Editing a nanobody against L-2-amino-thiazoline-4-carboxylic acid hydrolase

The target is L-2-amino-thiazoline-4-carboxylic acid hydrolase from a Clostridiaceae bacterium: MSEKMYAEEELVREVRAANIVRGKWFALLAKHIPAEIFDEAAKKACWEFGLSRKEAAGGECGSSIPMAEYFASGASAKVFQCEILEKSPEKTRLHIGSCPLVEGFRQVGCTPEQIAHYCDLICNGDYGTADSVGLTCTFGELIAHGGKVCDMTLALKK

The starting nanobody, numbered sequentially along its chain, is: QVQLVESGGGVVQTGDSLMLSCTVSGHGFSKKGGGWFRQTPRKQREFVAAISATAVNLIYGNSVKGRFTVSRDNAKNMVYLRMNSLKPEDTAVYFCAVTSKHTHPLDDEELYDYWGQGTQVTVSS

Structure prediction before any mutation:
Amino acid sequence: MSEKMYAEEELVREVRAANIVRGKWFALLAKHIPAEIFDEAAKKACWEFGLSRKEAAGGECGSSIPMAEYFASGASAKVFQCEILEKSPEKTRLHIGSCPLVEGFRQVGCTPEQIAHYCDLICNGDYGTADSVGLTCTFGELIAHGGKVCDMTLALKK
Amino acid sequence: QVQLVESGGGVVQTGDSLMLSCTVSGHGFSKKGGGWFRQTPRKQREFVAAISATAVNLIYGNSVKGRFTVSRDNAKNMVYLRMNSLKPEDTAVYFCAVTSKHTHPLDDEELYDYWGQGTQVTVSS
Repeated sequence: MSEKMYAEEELVREVRAANIVRGKWFALLAKHIPAEIFDEAAKKACWEFGLSRKEAAGGECGSSIPMAEYFASGASAKVFQCEILEKSPEKTRLHIGSCPLVEGFRQVGCTPEQIAHYCDLICNGDYGTADSVGLTCTFGELIAHGGKVCDMTLALKK
Repeated sequence: QVQLVESGGGVVQTGDSLMLSCTVSGHGFSKKGGGWFRQTPRKQREFVAAISATAVNLIYGNSVKGRFTVSRDNAKNMVYLRMNSLKPEDTAVYFCAVTSKHTHPLDDEELYDYWGQGTQVTVSS
């Protein structure tokens, strides 16, 4: 059989569905593991996952732009509705307009407090990637904390 | 407005332990990250430790890692720094700080919105 090509809209829909499933599994594991144990494992796992994205995020190159463009490209950028608002080598600001992981948490009945907690664990992935390429990642607001967007800033470490 | 008051400083001997407390007044403490910095008269302010709003994320400066523990109690609006195995080089004014940013480690003092006035810790040889 030759390779099968899919329409972009169909692929984006399936990538979104897969990310909702990621959120469901994360929350269901958290419910069945003592919180202290789960939190430590999740922080470590998310950080290690973040480190694994170093090359895809452009490596340590003295600029915030490659990691921002990595987040803002491809099907994932459409699923998460990523938009670069300010772009420079020293500092890049992005909005993330949709989080299918949070949608997955909601679908399995997580409370607002649980959703905020789980997002804070998962953000270690972004922090790990930023650290691996010489950047600091901060957020001004987060969807999981009741915000309308995740307001992400990537800046060179000082 | 947000105000921070440190307490628990004092004079101790090498090897002792000490716990600093920071009371944070005002609304929204549970949504603010906390941090500890220290300063000696002849050096720049040094990052000590930081804790996220939910206490999920913690980081430590290299000089204190393994000896200091940062924690928080959101019900009491408190940030804590437990300092074990104190050394003379830990002598400094310790400052509590908070930020409204949601982030992992904030070792950059410029990211903190509010600061306490500091408490002196002196470690005798």

Every structure and binding outcome here is predicted by computation, and none has been measured.

What happens with L106I, at a leucine in the binder's CDR3 loop that only grazes target T138? The edit is predicted to weaken binding, so the starting sequence remains the working design. The variant cannot be placed on the target with confidence. Isoleucine branches closer to the backbone and might disturb the loop, but so faint a contact does not explain the loss.

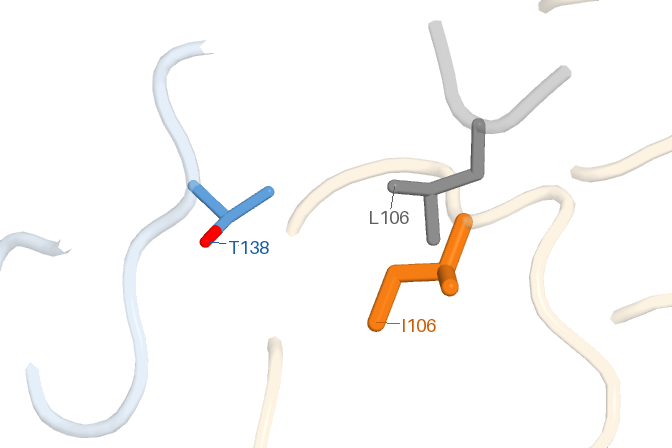
Binder edit L106I beside target T138, with the old side chain gray, the new one orange and target residues blue, as in all the close-ups. In every panel, a dashed line is a polar contact in that particular model; the description keeps to bonds found in a majority of the models.

How does N57H/H104P fare, given that binder N57 in CDR2 hydrogen-bonds to target N124 and binder H104 in CDR3 rests against target Y127? Together the edits are predicted to be damaging. No reliable arrangement of the complex emerges. Proline may bend CDR3 away from the tyrosine, or histidine may fail to replace the asparagine's bond, and this variant cannot separate the two.

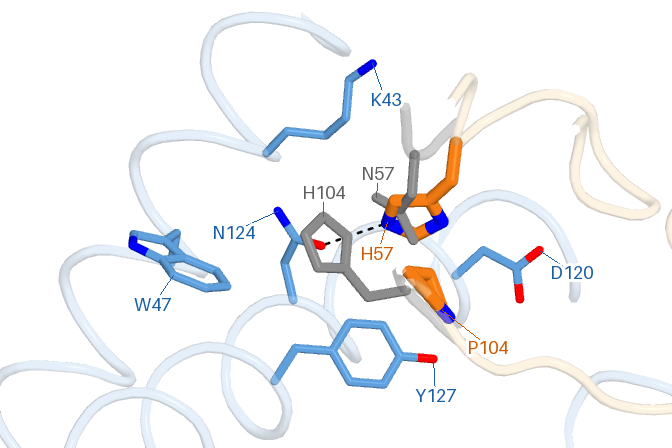
Binder edits N57H/H104P with target K43, W47, D120, N124 and Y127.

Binder S100 and L111, both in CDR3, lightly brush target G140 and T138 respectively, so what does S100N/L111N do? The pair is predicted to be tolerated, with no gain, and is not kept. Its placement on the target is uncertain, which leaves no new contacts to interpret. The old side chains may simply contribute little.

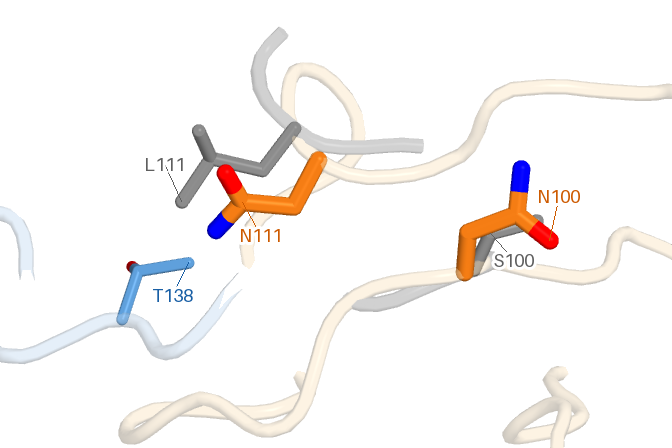
Binder edits S100N/L111N near target T138.

In CDR2, binder V56 lies against target H117, D120 and L121, while its backbone hydrogen-bonds to target K43. What should we expect from V56K? Weaker binding is predicted, and valine stays. The model offers no trustworthy binding geometry. Although lysine could in principle pair with the aspartate, a long, charged side chain probably fits poorly beside the target's L121 and positive K43.

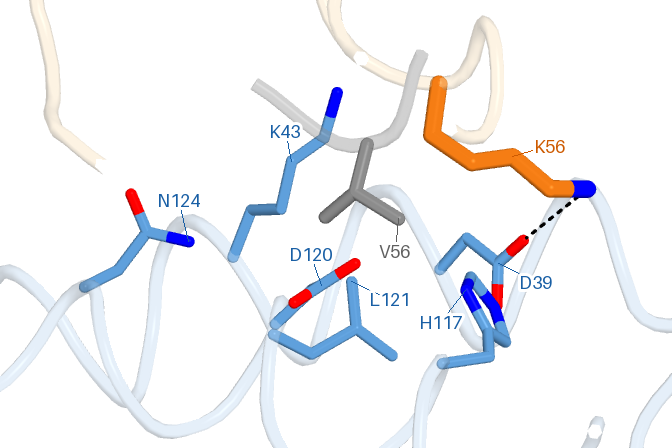
Binder edit V56K among target D39, K43, H117, D120, L121 and N124.

What about T103H/P105E in CDR3? Binder T103 hydrogen-bonds to the backbone of target C137 and leans on T138, while binder P105 has no steady partner. This variant is predicted to strengthen binding greatly, and it becomes the working design.

Binder H103 still meets target T138 but lacks the bond to C137, and binder E105 makes no lasting contact. In CDR2, T54 gains packing against target A116, H117 and D120, while binder N57 loses its bond to target N124. Contacts at the edited positions do not explain the gain. The nanobody may be seated differently, though this variant alone cannot tell us which edit is responsible.

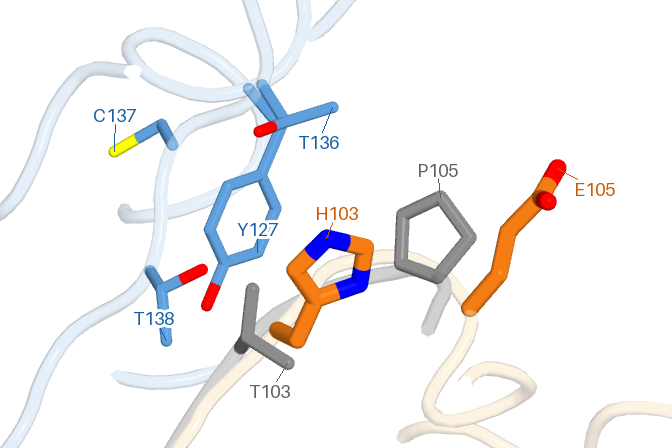
Binder edits T103H/P105E with target Y127, T136, C137 and T138.

Binder T54 now sits against target A116, H117 and D120 and hydrogen-bonds to that aspartate. What follows from T54V, which exchanges its hydroxyl for a methyl group? The edit is predicted to be damaging and is dropped. Valine touches only target D120 and makes no hydrogen bond. Since the two side chains are similar in shape, the hydroxyl is probably what holds this part of CDR2 against the target helix.

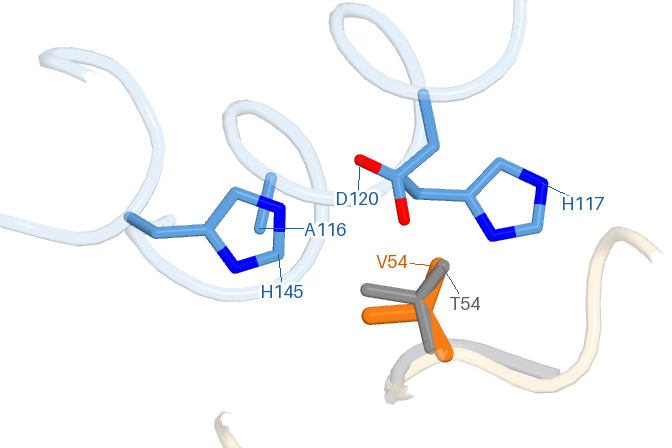
Binder edit T54V facing target A116, H117, D120 and H145.

Where does V56N/H104L take us? Binder V56 has its backbone bond to target K43 and its contacts with H117, D120 and L121, and binder H104 now lies against target W47 and Y127. The pair is predicted to weaken binding severely, so neither edit is carried forward. No dependable pose is found. A polar asparagine beside the target's leucine is a plausible cause, but the binder's new leucine could also suit the aromatic rings poorly.

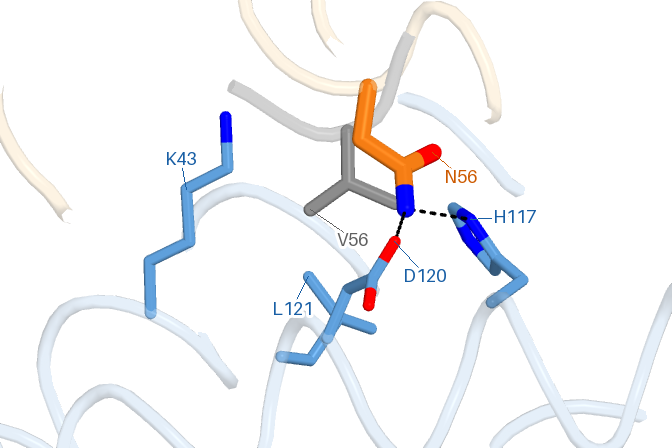
Binder edit V56N with target K43, H117, D120 and L121.

What if H103T restores the original threonine, replacing a binder histidine that rests on target T138? This is predicted to be advantageous, and the variant becomes the working design. Binder T103 packs against target T138 and hydrogen-bonds to it, bonds to the backbone of target C137, and uses its own backbone to bond to target Y127. The backbone of binder H102 also gains a bond to that tyrosine, and binder E105 settles against target T136. A small side chain with a hydroxyl seems well matched to this strand.

Only P105E now distinguishes the working design from the start, so the earlier predicted gain can be credited to that edit, with the histidine acting as a drag on it.

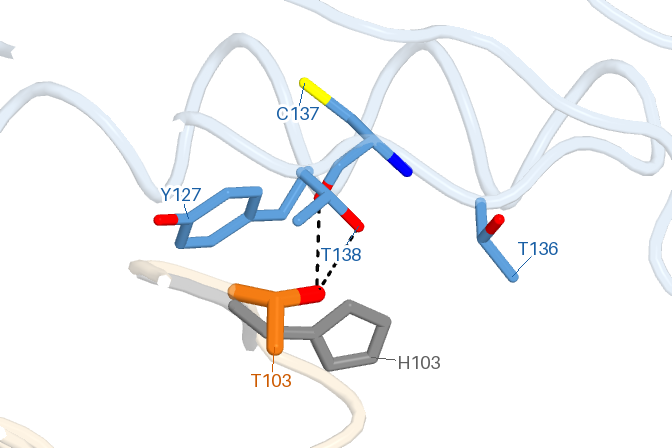
Binder edit H103T alongside target Y127, T136, C137 and T138.

Binder A53 in CDR2 just reaches target D120 and H145, and binder E105 touches target T136. Does A53Y/E105I change the picture? The combination is predicted to be about neutral, and the working design stands. The tyrosine packs against target H145 and the isoleucine against T136. Binder H102 gains a hydrogen bond to target H145, and binder E110 a salt bridge to target K158. Against that, binder K31 loses its bond to the backbone of target H145, and binder T103 its bond to target T138.

These changes may cancel. The result also hints that losing proline at binder position 105 matters more than gaining a charge, though the accompanying edit leaves this uncertain.

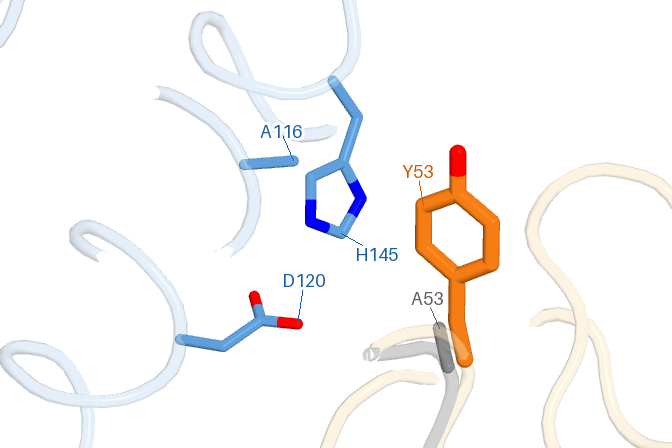
Binder edit A53Y near target A116, D120 and H145.

What comes of S100K/K101H, which shifts a lysine one step along CDR3? Binder S100 skims target F139 and G140, and binder K101 lies against target T138. The prediction is for weaker binding, and the variant is set aside. The new residues touch the same partners in much the same way, so the contacts do not account for the loss or point to either edit.

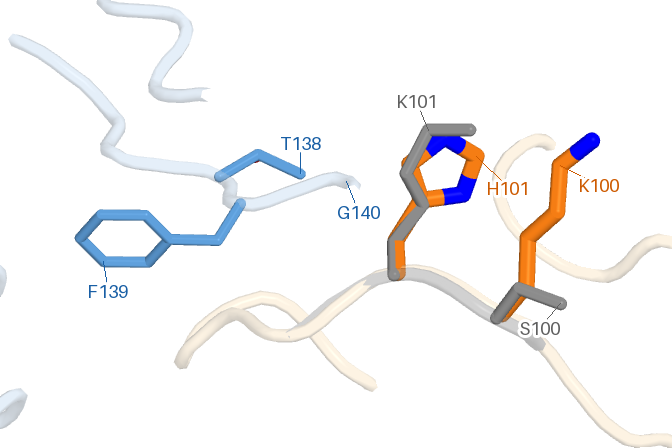
Binder edits S100K/K101H with target T138, F139 and G140.

How does the interface respond to V56A, which trims a binder valine that touches target K43, D120 and L121 and bonds to that lysine through its backbone? Alanine is predicted to be tolerated, with no advantage, so valine remains. The smaller residue keeps contact with target D120 and L121 but loses K43, while binder T54 gains hydrogen bonds to target H117 and D120, perhaps in compensation. Taken with the lysine and asparagine variants, this suggests a site suited to small nonpolar side chains.

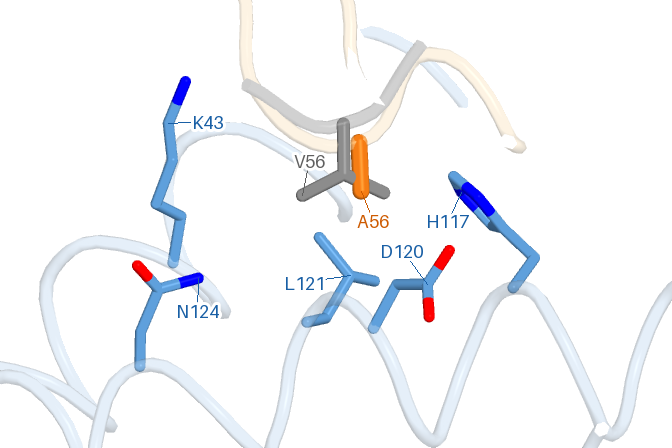
Binder edit V56A among target K43, H117, D120, L121 and N124.

In CDR3, binder H102 lays its ring against target F139, L142 and H145, and its backbone hydrogen-bonds to target Y127 and to the backbone of F139. What does H102V do? It is predicted to weaken binding and is not adopted. Valine preserves the backbone pairing with target F139 but packs only against L142, and binder positions 102 and 103 both lose their bonds to target Y127. It is probably too short to cover the surface that the ring covers.

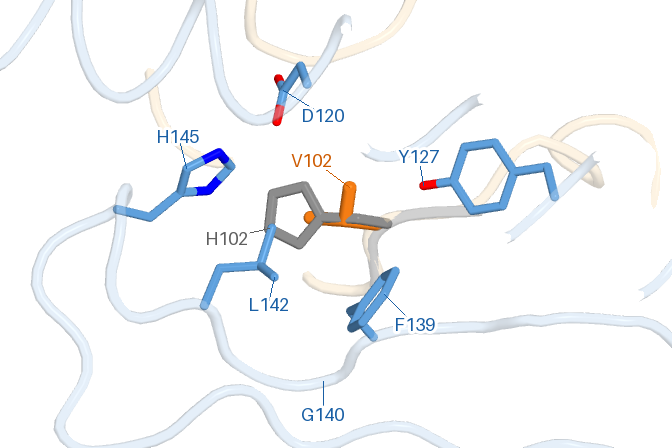
Binder edit H102V with target D120, Y127, F139, G140, L142 and H145.

And what of H102Y, at that same histidine against target F139, L142 and H145? Predicted binding is essentially unchanged, and histidine is retained. Tyrosine keeps those packing partners and the backbone pairing, and it reaches target E141, although its backbone does not bond to target Y127. The comparison with valine suggests that a flat ring matters more here than histidine's particular chemistry.

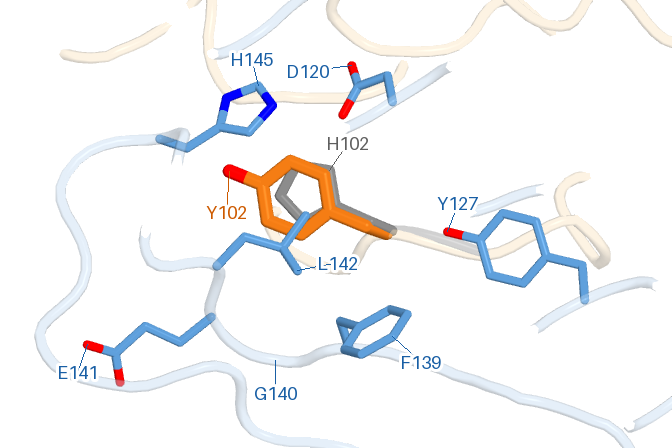
Binder edit H102Y with target Y127, F139, G140, E141, L142 and H145.

What would T54L do to the binder threonine that touches target A116, H117 and D120 and hydrogen-bonds to the aspartate? Leucine is predicted to be damaging, so threonine stays. The larger side chain meets target A116, H117 and H145 but loses D120 altogether. Both nonpolar replacements give up the same hydrogen bond, which supports the inference that the hydroxyl matters.

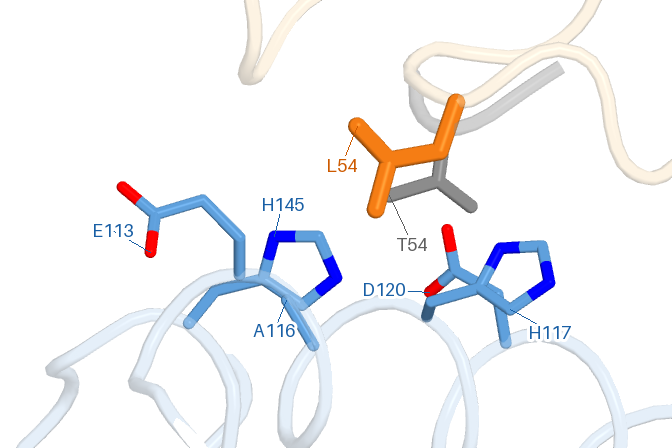
Binder edit T54L facing target E113, A116, H117, D120 and H145.

How does H104M turn out, where the binder's histidine lies against target W47 and Y127? Methionine is predicted to strengthen binding and joins the working design. It packs against target Y127 alone, so added contacts do not explain the gain. Its flexible, sulfur-containing side chain may fit the aromatic ring better, or cost less to remove from water than histidine does.

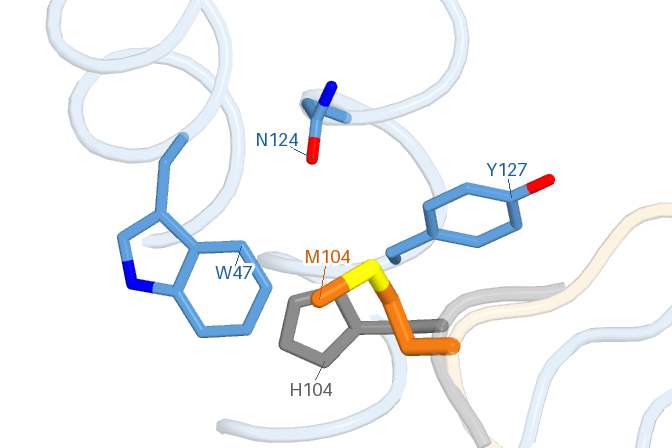
Binder edit H104M beside target W47, N124 and Y127.

The best design overall carries P105E/H104M and is predicted to bind far better than the start, with a confidently modelled interface: QVQLVESGGGVVQTGDSLMLSCTVSGHGFSKKGGGWFRQTPRKQREFVAAISATAVNLIYGNSVKGRFTVSRDNAKNMVYLRMNSLKPEDTAVYFCAVTSKHTMELDDEELYDYWGQGTQVTVSS

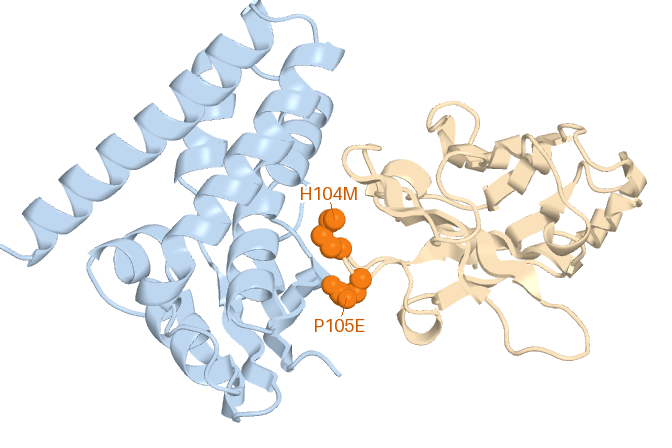
The whole final complex, with the target pale blue, the binder pale orange and the side chains changed by P105E/H104M as orange spheres.

What, then, does this target want from a binder? Along its T136 to G140 strand and at nearby Y127, the predictions favor a CDR3 that combines backbone hydrogen bonds with close packing. They favor a ring, histidine or tyrosine, at binder position 102 against target F139, L142 and H145, threonine at 103 to bond with target C137 and T138, and methionine at 104 against target Y127. At binder position 105, glutamate is strongly preferred to proline, though its charge may be dispensable. Binder K101 rests on target T138, and K31 in CDR1 bonds to the backbone of target H145.

On the target's helices, the predictions favor threonine at binder position 54, hydrogen-bonded to target D120, and a small nonpolar residue, valine or alanine, at 56 against target L121. They argue against giving the binder valine or leucine at 54, lysine at 56, valine at 102, histidine at 103 or isoleucine at 106. N57H/H104P, S100K/K101H and especially V56N/H104L are disfavored as pairs, with the share of each edit unresolved.